# Designing a minibinder for the Potato virus M peptidase domain

The target is the Peptidase C23 domain of the RNA replication polyprotein from Potato virus M.

Target sequence: LRNGCVIESVAQALGTRNADILAVVEERCCEEVVESVQAGLGLNLHHVEIVLQCFDIVGHCNLGDKEITLNAGGKMPFCFDISDEHMSFCG

Starting binder sequence: HLNLLSREHRNQLRAAREFSRHLSRALAKMTAKTMKKAVRFFQEMRRIAEENLALASKFTSPDAKRLVRRARFDIGDFTFNIRILNELLAAEAS

This is the structural model for those sequences.
């Protein structure tokens, strides 16, 4: 999953700038997530969940015929759809 | 350079991290039998990472602090993997 897609999707959903989302991630997420984001590297599902937890967002992930919910207790009134390569707003 | 775990355990953790990195792709193809095996594997790897954390936590050197950070991330990562696998297994059982 591309980290640019993750950051952009969160910024759009929260009505703020990508730079603001990056600053929050850099301040609040673990060193492994921050390094991947700063290097422009892809994020694995665990890293994606850490970011979603930071912003209290639920993510729905489809992997073949399997379905996973990330950060199921998230309180934001919307969620993201996640696939191997993409993240997008789903409502 | 601080080596608190056996060479075998260090190699096992390295392999577990590599498997964890590719788990999303692997999940698309895994059967329930293979997922159960993966749960047991990550449970054992988490136990090894917890041992690493306990050992490294006795020291304050920069090397020990790096091992503590790595061990904490591994524990969290393997716990995440176990949770996801068990959720998928539960979904298949219903």
């Amino acid at each position: 999953l591309r980290n640019g897609c993750v950051i952009e999707s969160v910024a759009q959903a929260l009505g703020t700038r990508n730079a603001d989302i990056l600053a929050v991630v850099e301040e609040r997420c673990c060193e492994e997530v921050v390094e991947s984001v700063q290097a422009g590297l892809g994020l694995n599902l665990h890293h994606v969940e850490i970011v979603l937890q930071c912003f209290d967002i639920v993510g729905h992930c489809n992997l073949g015929d399997k379905e996973i919910t990330l950060n199921a207790g998230g309180k934001m009134p919307f969620c993201f759809d996640i696939s191997d390569e993409h993240m997008s707003f789903c409502g | 350079h601080l080596n608190l775990l056996s060479r075998e355990h260090r190699n096992q953790l390295r392999a577990a991290r590599e498997f964890s990195r590719h788990l999303s792709r692997a999940l698309a193809k895994m059967t329930a039998k293979t997922m159960k095996k993966a749960v047991r594997f990550f449970q054992e790897m988490r136990r090894i990472a917890e041992e690493n954390l306990a050992l490294a936590s006795k020291f304050t050197s920069p090397d020990a602090k790096r091992l503590v950070r790595r061990a904490r991330f591994d524990i969290g990562d393997f716990t995440f993997n176990i949770r996801i696998l068990n959720e998928l297994l539960a979904a298949e059982a219903s």

Every structure and binding change described here is a computer prediction, not a laboratory observation.

## The hydrophobic contacts of helices 1 and 3

The first variant makes the mutations Ala28Met/Phe73His/Arg83Tyr/Leu88Lys in the starting binder. In this parent (the best design so far), Ala28 grazes the target around Leu63, and Phe73 rests on target Glu32, His46 and His47. Binder Arg83 forms a salt bridge with target Glu49, while Leu88 lies against target Lys66 and Ile68.

The variant scores far below the parent and has no reliable binding pose. Disturbing several contacts at once may be too much, but no single mutation can be blamed.

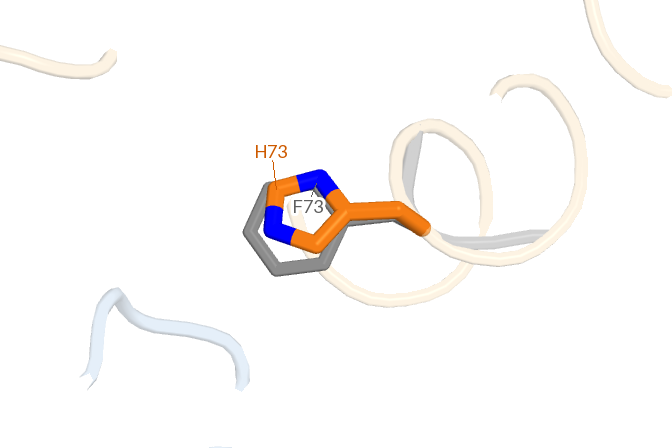
Phe73His, with the old binder overlaid on the new pose and no target residue near enough to draw; close-ups show old side chains in gray, new ones in orange and target residues in blue. The close-ups each come from a single predicted structure, whose polar contacts are dashed; some don't hold up in repeat predictions, and the text doesn't count them.

Next comes Leu27Gln/Ala28Phe/Phe80Leu/Glu92Ile. On helix 1, Leu27 touches target Leu63 and makes a backbone hydrogen bond to target Lys66, which binder Ala28 and Glu92 only brush. On helix 3, Phe80 sits against target Leu45, His46, Glu49 and Leu70.

Computed binding goes down. Leu80 keeps the same neighbors and Phe28 reaches target Leu63, but the binder shifts, and its residues 27 and 30 lose their backbone bonds to target Lys66. A polar glutamine may hold this edge of the site less well than leucine.

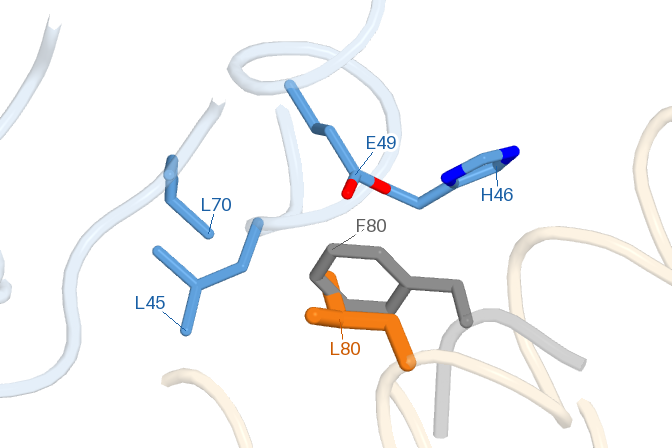
Phe80Leu with target Leu45, His46, Glu49 and Leu70.

Leu27His/Ala28Ile/Phe80Trp/Ile84Phe changes the pair beside target Leu63, the ring beside target Leu45, and Ile84, which leans on target Ile68. Computed binding drops sharply, and the binder cannot be placed with confidence. All four replacements are larger, so crowding is a plausible cause.

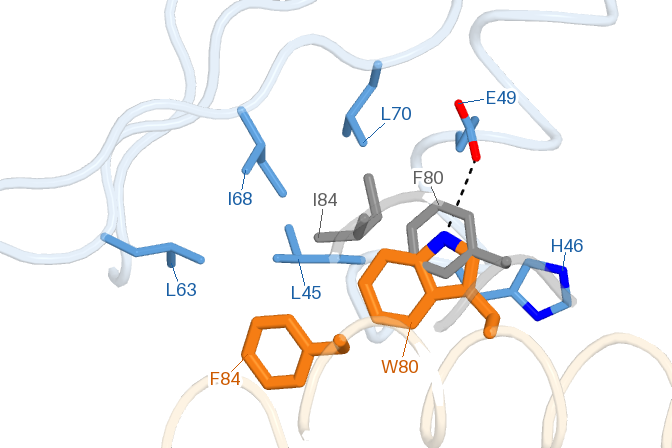
Phe80Trp and Ile84Phe with target Leu45, His46, Glu49, Leu63, Ile68 and Leu70.

Leu27Trp/Ala28Met/Phe80Lys/Glu92Trp again alters the contacts around target Leu63, Lys66 and Leu45. It scores far below the parent, with no dependable pose. Lys80 could in principle pair with target Glu49, but putting a charge beside two target leucines is probably costly, as may be the bulk added elsewhere.

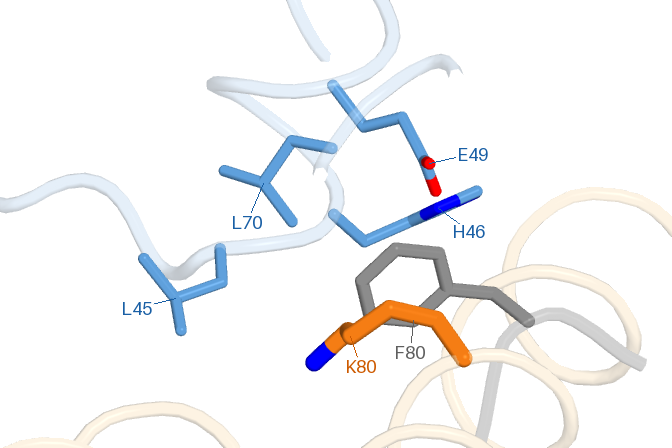
Phe80Lys with target Leu45, His46, Glu49 and Leu70.

## The polar contacts of helix 3

Leu27Glu/Asp77Tyr/Phe80Thr/Arg83His replaces two hydrophobic contacts, the salt bridge to target Glu49, and Asp77, which hydrogen-bonds to target His46. The result is a large fall in computed binding. No trustworthy pose emerges, perhaps because nonpolar packing and polar pairing are removed together.

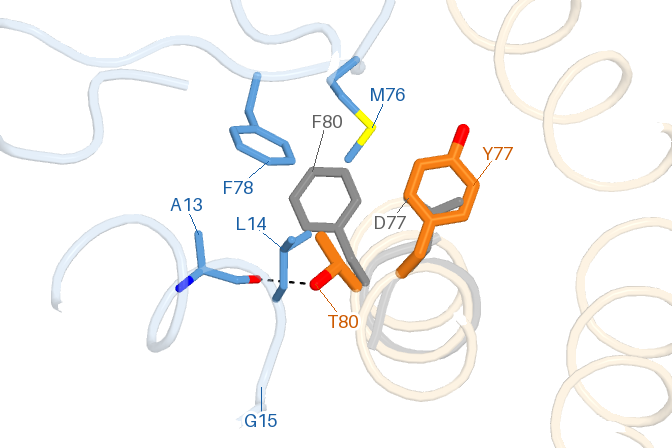
Phe80Thr and Asp77Tyr, with the old binder overlaid on the new pose, and target Ala13, Leu14, Gly15, Met76 and Phe78.

In Arg21Ser/Asp77Gln/Phe80Gln, the binder changes an arginine that skims target Asn44 and two residues that meet target His46. This variant scores below the parent, and its placement is uncertain. Flexible glutamines may be poor substitutes for a short carboxylate and a flat, nonpolar ring.

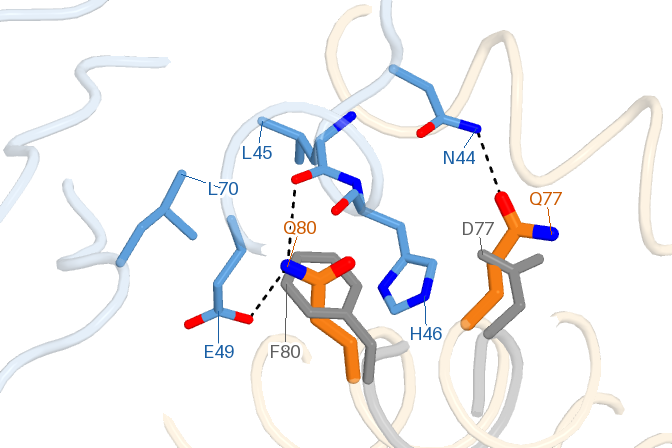
Phe80Gln and Asp77Gln with target Asn44, Leu45, His46, Glu49 and Leu70.

Arg69Lys/Arg83Tyr/Glu87Tyr swaps the arginines that pair with target Glu31 and Glu49, along with a glutamate in faint contact with target Thr69. Computed binding is essentially unchanged.

Binder Lys69 preserves the positive charge and its salt bridge. Tyr83 makes no lasting contact, while Tyr87 grazes target Glu67 and Ile68. The bridge to target Glu49 appears dispensable here, though new helix 1 contacts, including one from binder Arg25 to target Glu85, may compensate.

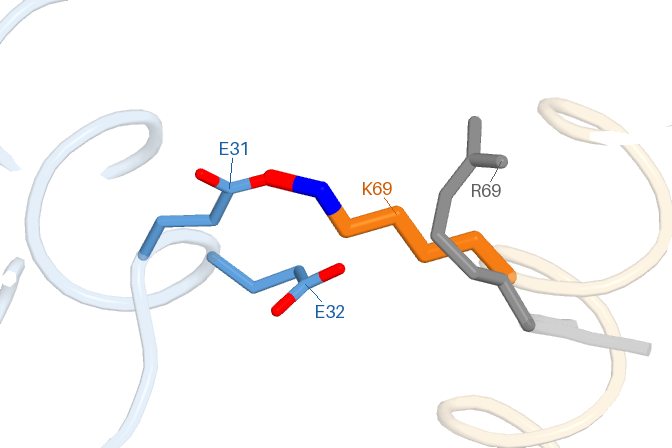
Arg69Lys with target Glu31 and Glu32.

Phe73Asn is a single mutation of the ring that lies on target Glu32, His46 and His47. Computed binding goes up, and this variant replaces the starting design as the parent. Asn73 stays against target Glu32 and adds a hydrogen bond to target His47. A small amide, able to donate and accept hydrogen bonds, plausibly suits this polar patch, at least in this version of the binder.

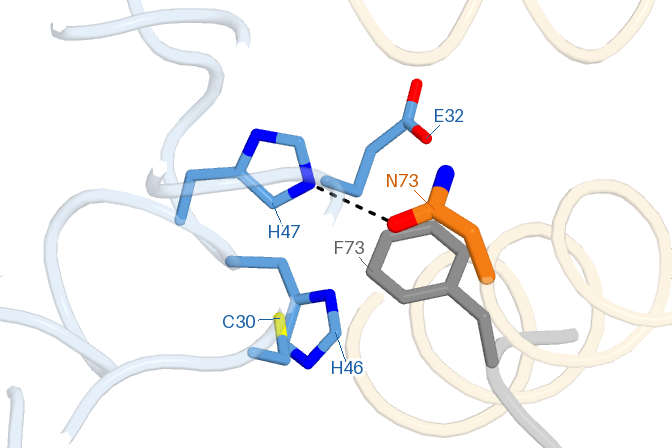
Phe73Asn with target Cys30, Glu32, His46 and His47.

## The rim of the interface and the helix behind it

Arg47Ser/Glu50Lys/Asn52Ser/Val68Thr changes three residues on helix 2 and one on helix 3, none in steady contact with the target. The variant scores level with the parent and is set aside. Binder Arg25 picks up a backbone hydrogen bond to target Asp84, but the new side chains stay off the interface, which probably explains the lack of effect.

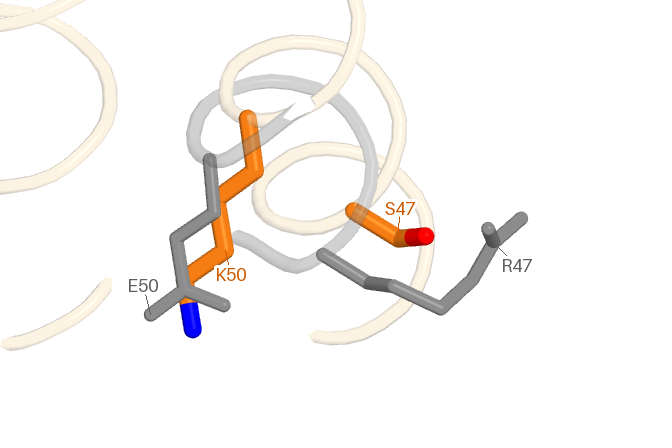
Arg47Ser and Glu50Lys, with no target residue near enough to draw.

Ser20Thr/Leu23Phe/Ala91Lys involves a serine that just reaches target Asn44 and two residues without regular target partners. It scores above the parent, and all three mutations are carried forward.

Thr20, with its extra methyl group, now rests on target Asn44, and Phe23 lightly touches target Leu45. Lys91 is long enough to hydrogen-bond to the backbone of target Glu67. Extending the interface is a likely source of the gain, though the three contributions cannot be separated.

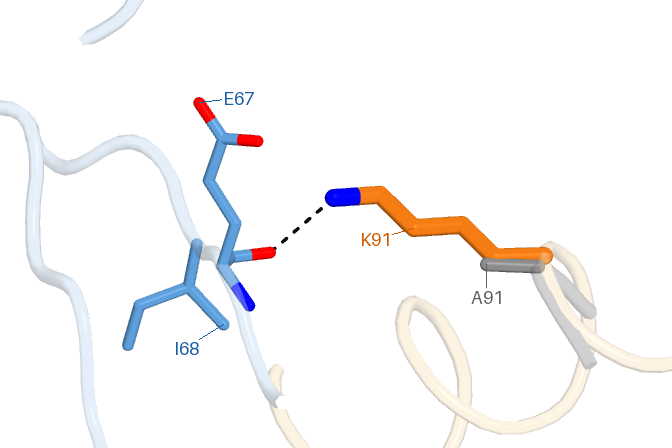
Ala91Lys with target Glu67 and Ile68.

Of the residues changed in Lys33Ser/Asn73Gln/Asn86Gln/Glu92Met, only Asn73 engages the target, at Glu32 and His47. Computed binding goes down. Gln73 still touches target Glu32 but lacks the bond to target His47. Binder Ser24, Leu27 and Asp77 also lose contacts with target Leu45, Leu63 and Asn44, respectively. The longer amide may fit less well, or the other mutations may unsettle the helices.

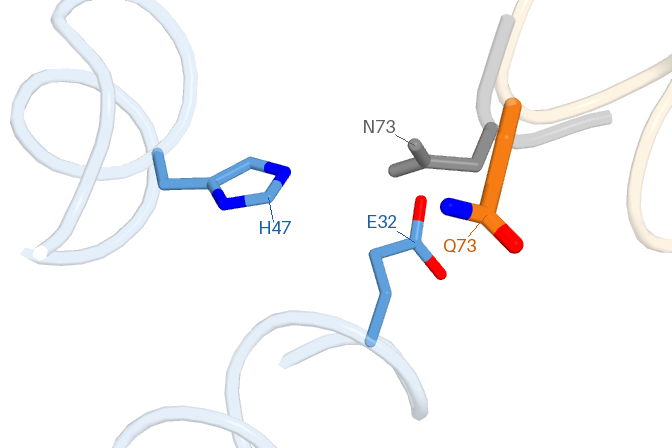
Asn73Gln with target Glu32 and His47.

Lys37Asp reverses a charge on helix 2, at a position with no stable target contact. Computed binding holds about steady, and the parent stays. Asp37 finds no partner either, suggesting that this charge matters little, although binder Leu27 slips off target Leu63.

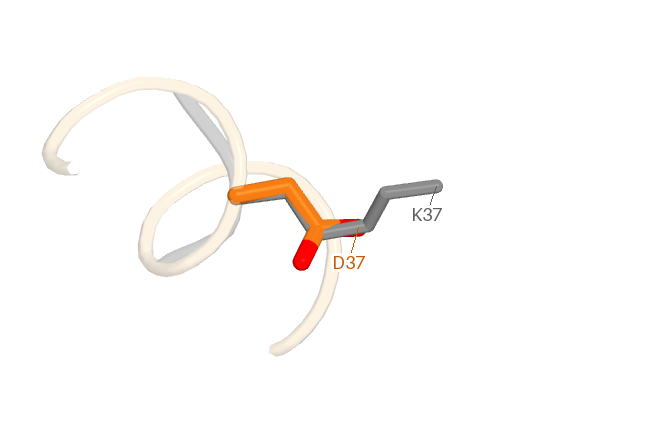
Lys37Asp, with no target residue close enough to show.

## The target's strands and the patch around its His46

Arg25His/Ile84Trp/Leu88Trp touches two areas. In the parent, Arg25 lies against target Asp84 and pairs with target Glu85. Binder Ile84 and Leu88 both cover target Ile68, and Leu88 also meets target Lys66.

The variant scores below the parent. His25 has a backbone hydrogen bond to target Glu85 in place of the salt bridge, and Trp88 loses target Ile68. Trp84 reaches target Leu63, but binder Ser24 and Ala28 come away from it. The large rings may displace as much packing as they add, and losing a positive charge beside an acidic loop could also hurt.

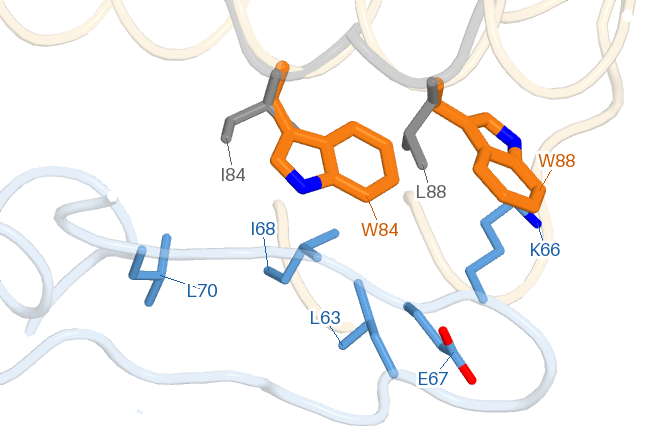
Leu88Trp and Ile84Trp with target Leu63, Lys66, Glu67, Ile68 and Leu70.

Met30Trp/Met35Leu/Asp77Leu changes two methionines at target Lys66, the first bonding through its backbone and the second nestling against it. It also removes the aspartate that now hydrogen-bonds to both target Asn44 and His46. Computed binding falls steeply, leaving no convincing pose. A leucine side chain cannot make those bonds, which offers one explanation, though the methionine replacements may contribute.

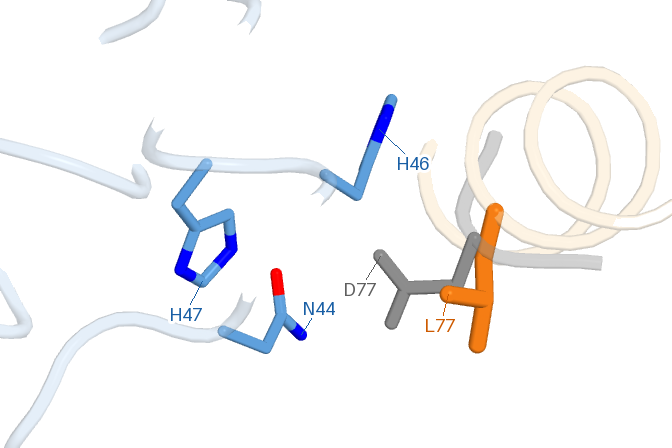
Asp77Leu with target Asn44, His46 and His47.

Leu27Asp/Asp77Ser/Phe80His alters the leucine on target Leu63 and the two residues spanning target Asn44, Leu45 and His46. It scores far below the parent, and the modelled complex is too uncertain to read contacts from. A carboxylate at 27 and a polar ring at 80 are probably poor matches for the target's leucines.

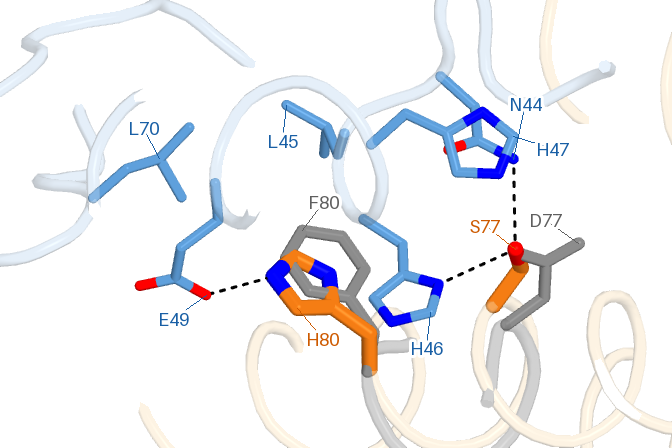
Phe80His and Asp77Ser with target Asn44, Leu45, His46, His47, Glu49 and Leu70.

Asn3Ser/Asp77Ser/Arg83Asn/Lys91Arg changes a loop residue outside the interface and the binder's polar links to target Asn44, His46, Glu49 and Glu67. Computed binding goes down by a wide margin.

Arg91 retains the bond to the target backbone, but Ser77 bonds only to target His46, and Asn83 loses target Glu49. Binder Arg69 also loses a salt bridge to target Glu35, and Asn73 moves its hydrogen bond from target His47 to Glu32. Since Arg83 was replaceable earlier, the likelier cause is Asp77Ser or the combined losses.

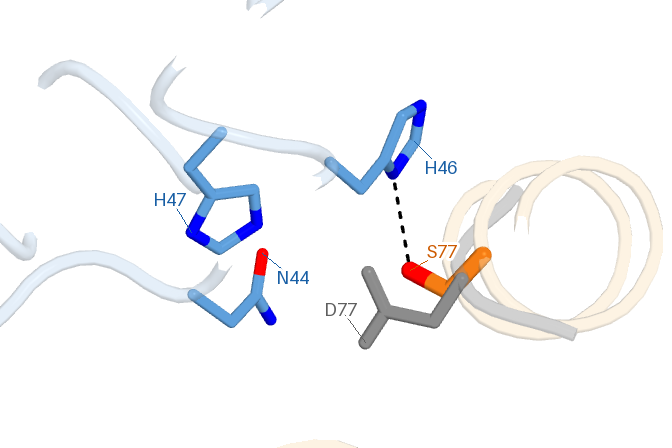
Asp77Ser with target Asn44, His46 and His47.

## The target's acidic patches

In Ser24Arg/Arg25Asn/Asn73Ala/Gly76Ser, the old Ser24 touches target Leu45 and Leu63 and bonds to target Asp84, while Arg25 pairs with target Glu85. Binder Asn73 meets target Glu32 and His47, and Gly76 skims target His46.

This variant scores below the parent. Arg24 keeps the leucine contacts and bonds to the backbone of target Ser83 and Asp84, but Asn25 disengages, and Ala73 and Ser76 make only glancing contacts. Binder Arg69 and Asp77 lose their links to target Glu35 and Asn44. Those losses apparently outweigh the new bonds.

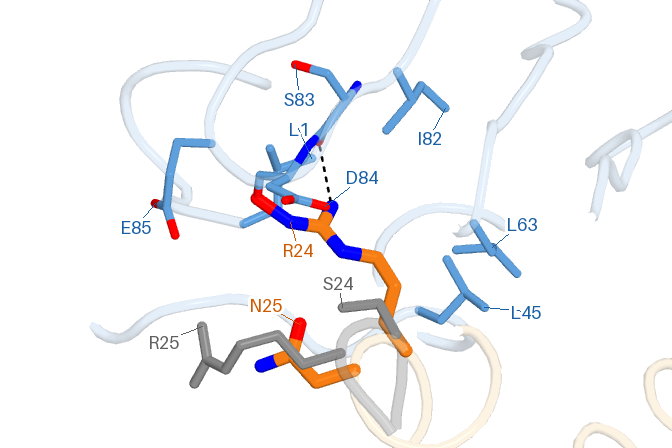
Ser24Arg and Arg25Asn with target Leu1, Leu45, Leu63, Ile82, Ser83, Asp84 and Glu85.

Pro62Ala/Asn73Phe/Lys91Ala replaces a proline that has no target partner and reverts the residues bonding to target His47 and Glu67. It scores about the same as the parent, which is retained.

Both hydrogen bonds disappear, but Phe73 now lies on target Glu31 and Glu32, and binder Arg70 gains a salt bridge to the latter. These contacts may compensate, so neither hydrogen bond looks essential, and the advantage of Asn73 seems to depend on context.

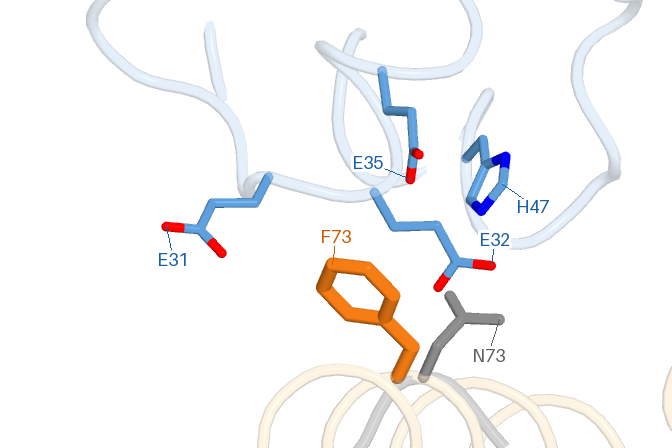
Asn73Phe with target Glu31, Glu32, Glu35 and His47.

Glu18Lys/Arg47Ser/Phe59Gly/Arg70Gln is spread over all three helices and a loop, at positions lacking steady target contacts. Computed binding rises sharply, making this variant the new parent.

The contacts do not explain the gain. None of the new residues engages the target, and binder Ser24, Asn73 and Ile84 lose their links to target Leu63, His47 and Ile68. Binder Asp77 even ends up near the similarly charged target Glu32. An indirect effect on the binder's shape or charge distribution is possible, but no one mutation can take the credit.

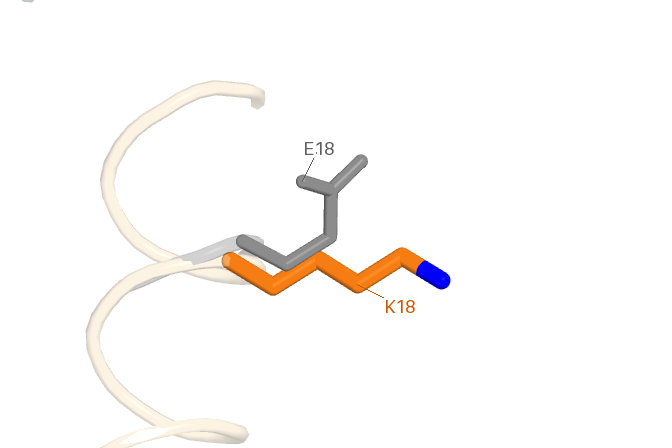
Glu18Lys, with no target residue near enough to draw.

## The interface as a whole

That last variant is the best overall, with computed binding far above the start. It carries Glu18Lys/Ser20Thr/Leu23Phe/Arg47Ser/Phe59Gly/Arg70Gln/Phe73Asn/Ala91Lys.

Final binder sequence: HLNLLSREHRNQLRAARKFTRHFSRALAKMTAKTMKKAVRFFQEMRSIAEENLALASKGTSPDAKRLVRQARNDIGDFTFNIRILNELLAKEAS

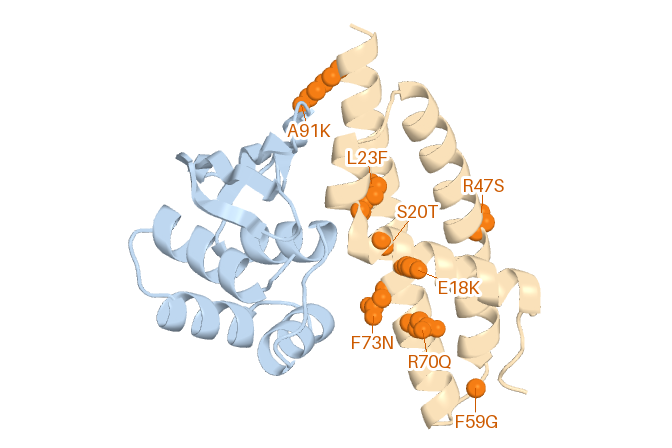
The final complex, with the target in pale blue, the binder in pale orange and side chains that differ from the start as orange spheres.

The predictions favor moderately sized hydrophobic side chains on the target's nonpolar surfaces: binder Phe80 against target Leu45 and Leu70, Leu27 and Ala28 against target Leu63, and Leu88 against target Lys66 and Ile68. Backbone hydrogen bonds from binder residues 27, 28 and 30 fasten that edge to target Lys66. A short carboxylate at binder position 77 bonds to both target Asn44 and His46. Every variant that changes Leu27, Asp77 or Phe80 scores lower, although none changes one alone.

Around this core, the predictions favor polar partners for a largely acidic surface. Binder Arg25, Arg69 and Arg83 pair with target Asp84, Glu35 and Glu49, while binder Thr20, His22, Asn73 and Lys91 meet target Asn44, Glu85, Glu32 and the Glu67 backbone. This rim is more forgiving, with alternatives tolerated at binder positions 69, 73, 83 and 91 in some combinations. Residues outside the interface can also matter greatly to computed binding.

The changes to avoid, on these predictions, are polar or charged residues at binder positions 27 and 80, several bulkier side chains crowded into the hydrophobic contacts, and the loss of Asp77 or of several polar links at once.